Client: My eye goes to a leucine on the target, a greasy side chain about a helical turn from an arginine. The protein is a bacterial MarR family transcriptional regulator, and my binder is an 85-residue minibinder.

Target sequence: MKANLDHDTLAADLALAVGTLIRRMRSAASTDTADLSLTQRSVLTRLEKEGPATAAELARAEGVKPQSMGTIVATLEQMGMIERKAHPSDGRQVVIQLTADGLVRRREAKDAKMSWLSAAMARLPLEEQKTLLAASDIIKRLAEQS

Starting binder: SNDLYSLFKQIMSVLLREFLKQLGFSDEEIDKIIKVALKNDDLFDFLFEAMDAFFSSSSSSSSSDKKEKIAKLIENQVKFFEKDQ

The two are predicted to dock like this:
């Protein structure tokens, strides 16, 4: 850190450094899923948390046209992230759900980010690790002040 | 690890507030969104990805339509995660 130490500059530099670190953590989880669009990610999160849904239900929930959702679903299916299944109460309807592999890949991506961060910190000189721990403690105290 | 990522979320909330302001959210809406995101890693990750994608865009001509689409996605996601409170 070679910048001027006024408080606005310090806050901006810290935020930029953390943002860069988060992007690097995301890169550590680099798979075909790393390039998903926001809507594709939202669909996967919804299926993970609420379970199977029809394409029409997903289109309404995500605020997109049915044909747009059809394209999104086709792409996610081609990637192996989701599958189609007969609706549990009406076998003529189909629902979309995460595949077992899709769920595992999403969880592994989340874990890989944290594993990368932990390993990266462990490779730092001990004094730098202590500095980060002290900084973390300072920031926790700032967050707790009324 | 959870403590560390919670720290990252608090630090990044400064940038997320500016991003949400550029999307047209009111201060009251921003306070609510950030409060939910600090408690929900999936929502925080979504907001960070949306911010990163928004500022990585090279086209200014798409800014109005893109802002509206992203804001709608964020609204839907915030409502979705509010049920986890």
């Amino acid at each position: 850190m070679k910048a001027n130490l006024d408080h606005d500059t310090l806050a901006a530099d810290l935020a930029l450094a953390v943002g860069t670190l988060i992007r690097r953590m995301r890169s550590a989880a680099s798979t075909d899923t790393a390039d998903l669009s926001l809507t594709q990610r939202s669909v996967l999160t919804r299926l993970e948390k609420e379970g199977p849904a029809t394409a029409a239900e997903l289109a309404r929930a995500e605020g997109v046209k049915p044909q747009s959702m059809g394209t999104i679903v086709a792409t996610l299916e081609q990637m192996g992230m989701i599958e189609r299944k007969a609706h549990p109460s009406d076998g003529r309807q189909v629902v979309i759900q995460l595949t077992a592999d899709g769920l595992v890949r999403r969880r592994e991506a989340k874990d890989a980010k944290m594993s990368w961060l932990s390993a990266a910190m462990a490779r730092l000189p001990l004094e730098e690790q202590k500095t980060l721990l002290a900084a973390s403690d300072i920031i926790k105290r700032l967050a707790e002040q009324s | 690890s959870n403590d560390l990522y919670s720290l990252f979320k608090q630090i990044m909330s400064v940038l997320l507030r500016e991003f949400l302001k550029q999307l047209g959210f009111s201060d009251e809406e921003i306070d609510k969104i950030i409060k939910v995101a600090l408690k929900n890693d999936d929502l925080f990750d979504f907001l960070f990805e949306a911010m990163d994608a928004f500022f990585s865009s090279s086209s200014s001509s798409s800014s109005s339509d893109k802002k509206e689409k992203i804001a709608k996605l964020i609204e839907n996601q915030v409502k979705f995660f509010e049920k986890d409170q």

Consultant: That is the target's Leu38, met by the binder's third and fourth helices. The binder's first helix lies along a largely hydrophobic stretch including target Val18, Ile22, Leu117 and Ile139. Every structure and outcome here is computed, and none has been measured. Each mutant is compared with the parent, the best design so far.

Client: With binder leucine 7 to aspartate and phenylalanine 80 to asparagine, does it still hold on as well?

Consultant: No, it is predicted to hold on far less well. In the parent, Leu7 rests on target Ser136 and Ile139, and Phe80 on target Arg46, Lys49 and Glu50. The mutant has no reliable pose. Both edits put polar groups where hydrocarbon was packed, so either could be responsible.

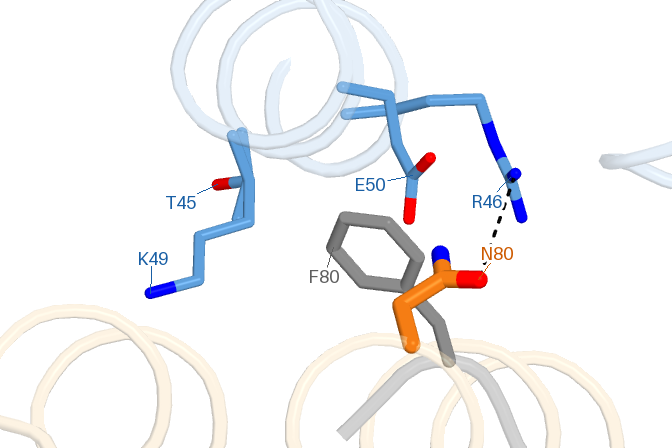
Phenylalanine 80 to asparagine near target Thr45, Arg46, Lys49 and Glu50, with the old side chain gray, the new one orange and the target's residues blue. Dashes in these pictures mark polar contacts in a single prediction; the discussion ignores those that don't recur across predictions.

Client: Does alanine 50 to isoleucine raise, lower or preserve binding?

Consultant: It lowers predicted binding. Ala50, on the third helix, sits against target Leu38, and with isoleucine the binder cannot be placed with confidence. I infer that there is too little room for a branched side chain.

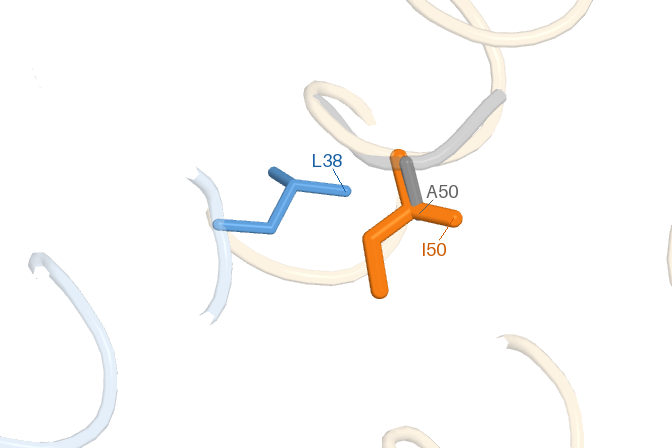
Alanine 50 to isoleucine beside target Leu38.

Client: Is leucine 4 to isoleucine better, worse or a tie?

Consultant: Better, as modelled, and it becomes the parent. Either residue, near the start of the first helix, touches target Leu117 and Met121. Elsewhere, binder Tyr5 gains target Leu117, Phe44 gains target Ile22, and Glu49 gains target Leu38. The different branching may let the binder settle more snugly.

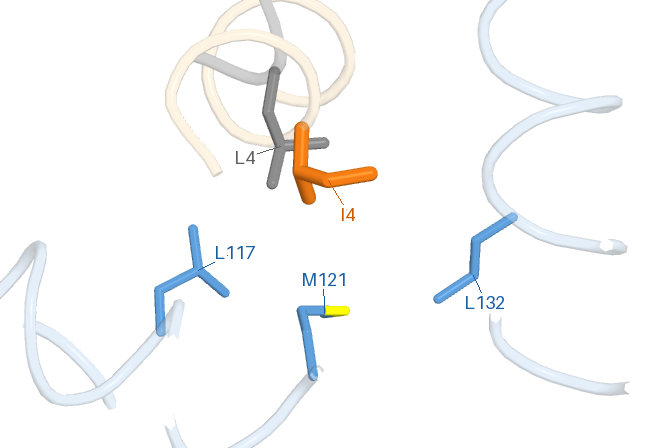
Leucine 4 to isoleucine near target Leu117, Met121 and Leu132.

Client: What would you expect from aspartate 3 to lysine with glutamate 68 to alanine?

Consultant: Expect stronger binding, probably, and both edits carry forward. Asp3 has no lasting target contact, whereas Lys3 makes a backbone hydrogen bond with target Ser136. Position 68, on the fourth helix, has no lasting contact either way, and binder Glu49 slips off target Leu38. Lysine may suit the nearby target Asp137, but the two edits cannot be separated.

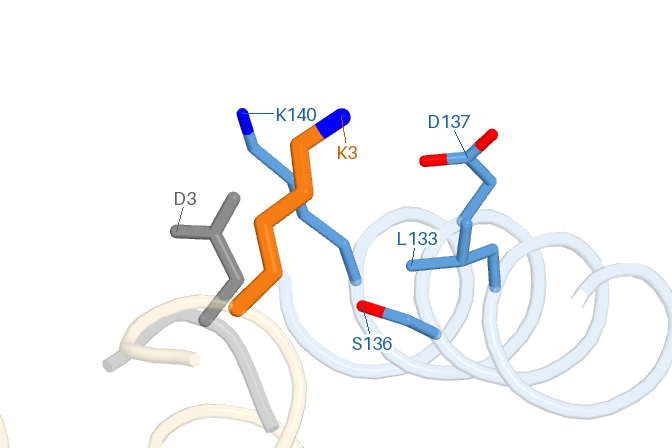
Aspartate 3 to lysine near target Leu133, Ser136, Asp137 and Lys140.

Client: Does leucine 73 to tyrosine with phenylalanine 81 to methionine outperform the parent?

Consultant: No, it is predicted to underperform by a wide margin. On the parent's fourth helix, Leu73 meets target Leu38, and Phe81 lies on target Thr45 and Lys49. No trustworthy pose emerges for the mutant. Tyrosine may crowd the leucine, or methionine may be a poor substitute for a flat ring.

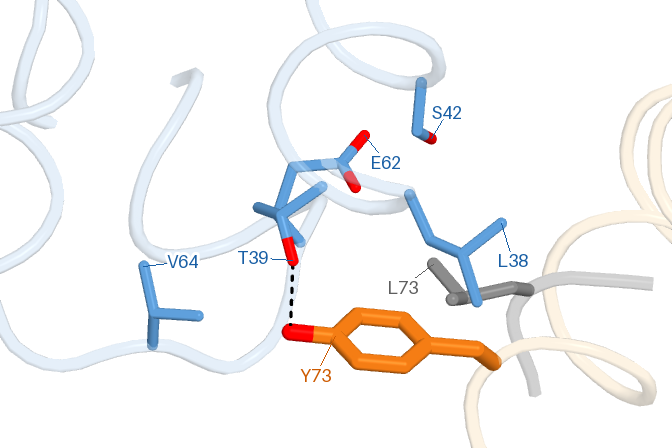
Leucine 73 to tyrosine near target Leu38, Thr39, Ser42 and Glu62.

Client: Is it a worse binder after leucine 15 to aspartate and aspartate 52 to leucine?

Consultant: Yes, much worse in the prediction. Leu15, on the first helix, covers target Ala15, which aspartate only grazes. Asp52, on the third, forms salt bridges with target Arg23 and Arg26; leucine still leans on Arg23 but cannot pair with either charge. Both positions seem to receive the chemistry the other needs.

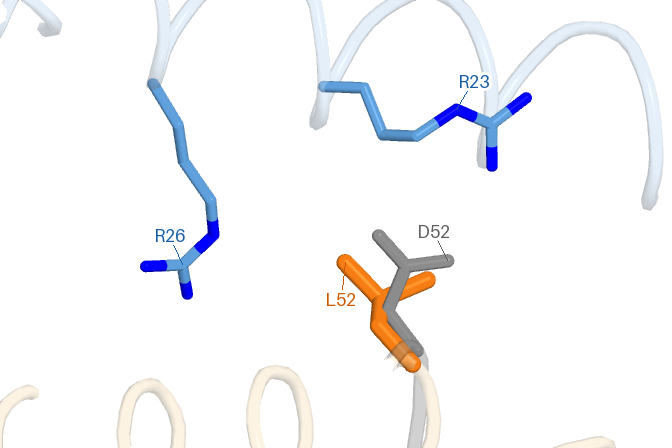
Aspartate 52 to leucine beside target Arg23 and Arg26.

Client: With glutamine 10 to proline and glutamate 49 to methionine, does it hold on as well?

Consultant: No, its computed hold is weaker. Gln10 touches target Ile139, and proline adds Ala143. Met49 stays against target Arg26 and Arg41 but lacks glutamate's salt bridge to Arg41. Binder Ile4 gains target Met114, while Gln77 leaves target Thr45. Proline has no backbone NH and may disturb the first helix, though its share of the loss is unknown.

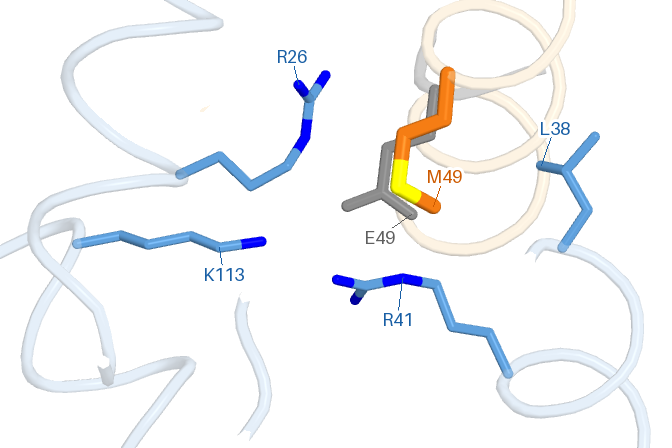
Glutamate 49 to methionine near target Arg26, Leu38, Arg41 and Lys113.

Client: What do glutamine 10 to leucine and glutamate 49 to arginine do to binding?

Consultant: They raise it in the prediction, giving a new parent. Leu10 spans target Ile139 and Ala143, as proline does, but favors a helix. Arg49 lies along target Arg26 and Arg41, trading a salt bridge for nearby like charges, which hardly explains a gain. Leucine is the likelier contributor, and the lost bridge is evidently dispensable here.

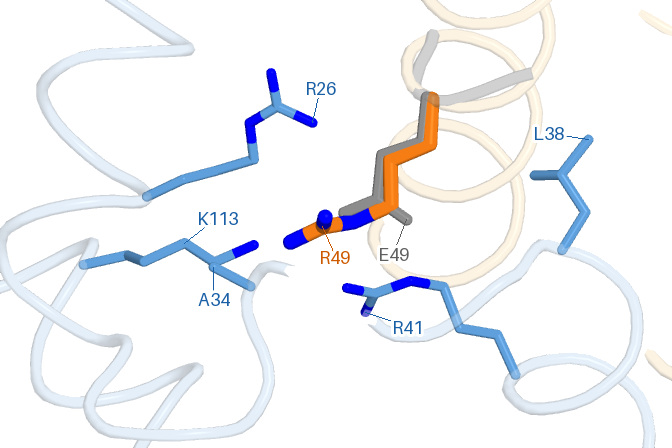
Glutamate 49 to arginine near target Arg26, Leu38, Arg41 and Lys113.

Client: How would you tag aspartate 42 to serine with phenylalanine 46 to methionine?

Consultant: Far worse, as modelled. On the third helix, Ser42 loses aspartate's salt bridge to target Lys110 and finds no stable partner. Met46 keeps phenylalanine's contact with target Leu38 and adds target Arg41 and Ser42, the latter also met by binder Gln77. The wider reach apparently cannot make up for the missing charge, the missing ring, or both.

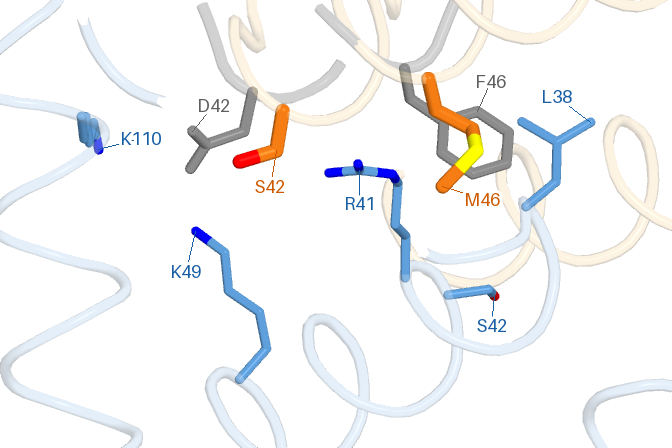
Phenylalanine 46 to methionine and aspartate 42 to serine near target Leu38, Arg41, Ser42, Lys49 and Lys110.

Client: What should I expect from aspartate 45 to serine with leucine 73 to tyrosine?

Consultant: Expect much weaker binding, likely. The parent's Asp45, on the third helix, pairs with target Lys113, and its Leu73 touches target Leu38. The mutant's placement is uncertain. Tyr73 has now accompanied this result with different partners, which casts suspicion on it, though serine also removes a charge.

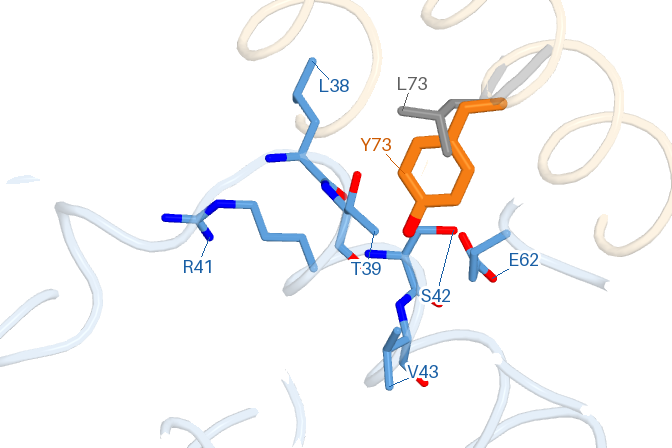
Leucine 73 to tyrosine, overlaid on the parent's pose, near target Leu38, Thr39, Arg41, Ser42 and Glu62.

Client: Does aspartate 45 to tyrosine with leucine 73 to isoleucine beat the parent?

Consultant: No, it is predicted to fall far short, again without a dependable pose. Tyrosine cannot form the salt bridge to target Lys113, and isoleucine presents a different shape to target Leu38. Since isoleucine is a mild edit, Asp45 may matter in its own right, but neither position is isolated.

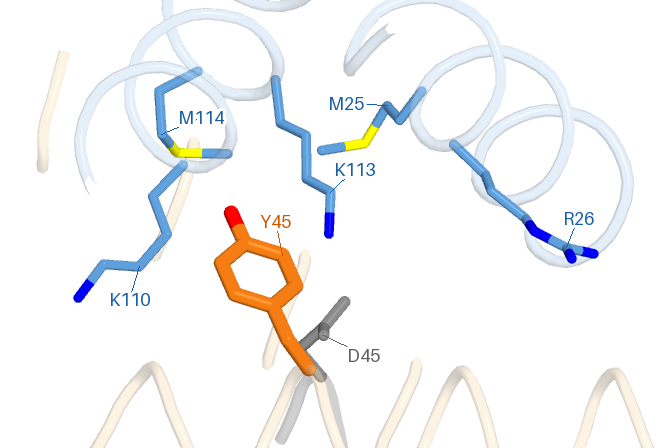
Aspartate 45 to tyrosine near target Met25, Arg26, Lys110, Lys113 and Met114.

Client: Is the binder worse after isoleucine 4 to valine and phenylalanine 81 to asparagine?

Consultant: Yes, it is computed to bind worse. Val4 keeps isoleucine's partners, target Leu117 and Met121, but Asn81 only brushes target Thr45 and Lys49, which the ring covered. Binder Arg49 also comes near the like charge of target Lys113. The lost ring seems the likelier cause.

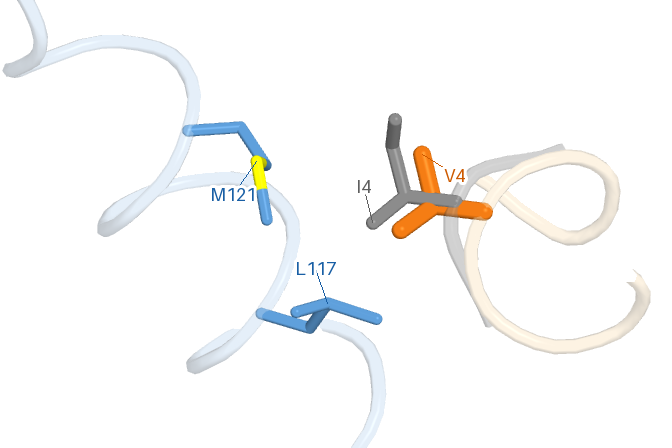
Isoleucine 4 to valine beside target Leu117 and Met121.

Client: With arginine 49 to glutamine alone, does it hold on as well?

Consultant: Yes, about as well in the prediction, so the parent stays. Gln49 replaces the like-charge encounters with hydrogen bonds to target Arg26, Arg41 and the Leu36 backbone, and touches target Leu38. Binder Asp45 gains a salt bridge to target Arg41, while Asp52 loses its bridge to target Arg26. These changes may roughly cancel.

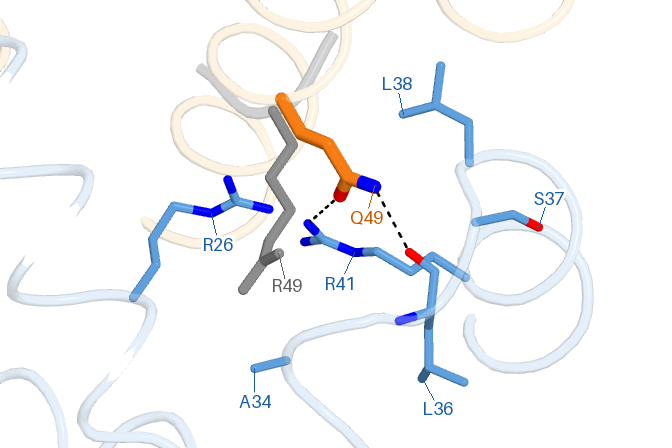
Arginine 49 to glutamine near target Arg26, Leu36, Leu38 and Arg41.

Client: Do isoleucine 11 to tryptophan and phenylalanine 80 to glutamate raise, lower or preserve binding?

Consultant: They lower predicted binding. Trp11, on the first helix, keeps target Val18 and Ile139 but swaps Leu14 and Ala15 for Leu132, Ala135 and Ser136. Binder Leu7 loses target Ile139, perhaps displaced by the ring, while Gln77 gains target Ser42. Glu80 forms a salt bridge with target Arg46 but leaves Lys49 and faces the like charge of Glu50. Either edit could be costly.

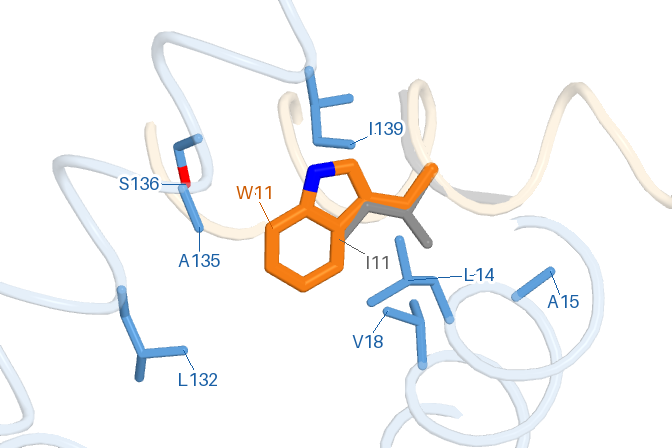
Isoleucine 11 to tryptophan among target Leu14, Ala15, Val18, Leu132, Ala135, Ser136 and Ile139.

Client: Better, worse or a tie for arginine 49 to histidine with phenylalanine 81 to histidine?

Consultant: Far worse, by prediction. His49 hydrogen-bonds to target Arg26 and Arg41 and touches Leu38, much like glutamine. His81 loses target Lys49 and scarcely reaches Thr45. New contacts from binder Asp42 to target Lys49, and binder Gln77 to target Ser42, do not compensate. I suspect the smaller, more polar ring at 81.

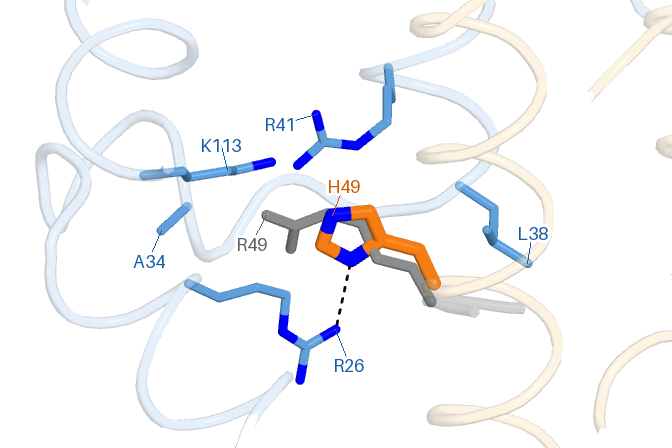
Arginine 49 to histidine near target Arg26, Leu38, Arg41 and Lys113.

Client: What would you expect from leucine 7 to alanine with phenylalanine 80 to leucine?

Consultant: Probably stronger binding, and both edits are kept. Ala7 still touches target Ser136 and Ile139. Leu80 retains target Arg46, Lys49 and Glu50 and adds Thr45. Binder Ile4, Met12 and Gln77 gain target Leu133, Ile22 and Ser42 respectively, while binder Phe8 and Phe44 lose target Met25 and Ile22. Smaller side chains that remain nonpolar may let the helices seat better.

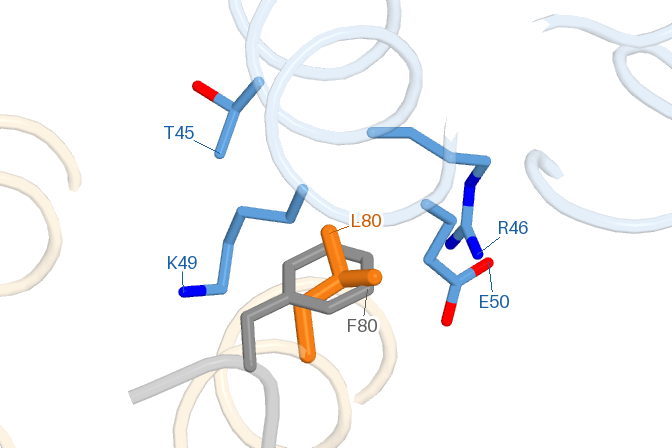
Phenylalanine 80 to leucine near target Thr45, Arg46, Lys49 and Glu50.

Client: Which design comes out best overall?

Consultant: That last mutant, predicted to bind far better than the start, with a confidently modelled interface. It carries Lys3, Ile4, Ala7, Leu10, Arg49, Ala68 and Leu80.

Final binder: SNKIYSAFKLIMSVLLREFLKQLGFSDEEIDKIIKVALKNDDLFDFLFRAMDAFFSSSSSSSSSDKKAKIAKLIENQVKLFEKDQ

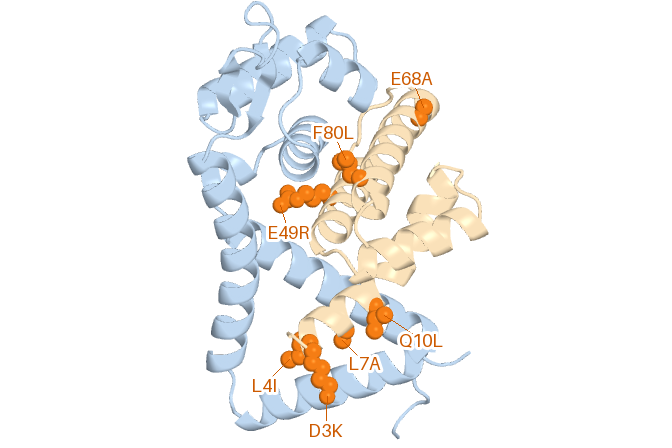
The whole final complex, with the target pale blue, the binder pale orange and the side chains that differ from the start as orange spheres.

Client: So what does this target want from a binder?

Consultant: The predictions favor a nonpolar face on the first helix: Ile4, Ala7, Leu10, Ile11 and Leu15, alongside the unedited Tyr5, Phe8 and Met12. At its end, Lys3 now pairs with target Asp137. Around target Leu38 they favor Phe46, a small Ala50 and Leu73. Binder Asp42, Asp45 and Asp52 answer target Lys110, Lys113, Arg23 and Arg26, while position 49 accepts arginine or glutamine. Leu80 and Phe81 supply hydrocarbon against target Thr45 and the long stem of Lys49.

Most edits come in pairs, so individual blame is tentative. Still, the predictions argue against extra bulk at 11, 50 or 73, proline in the first helix, polar residues at 7, 15, 80 or 81, and removing the third helix's aspartates.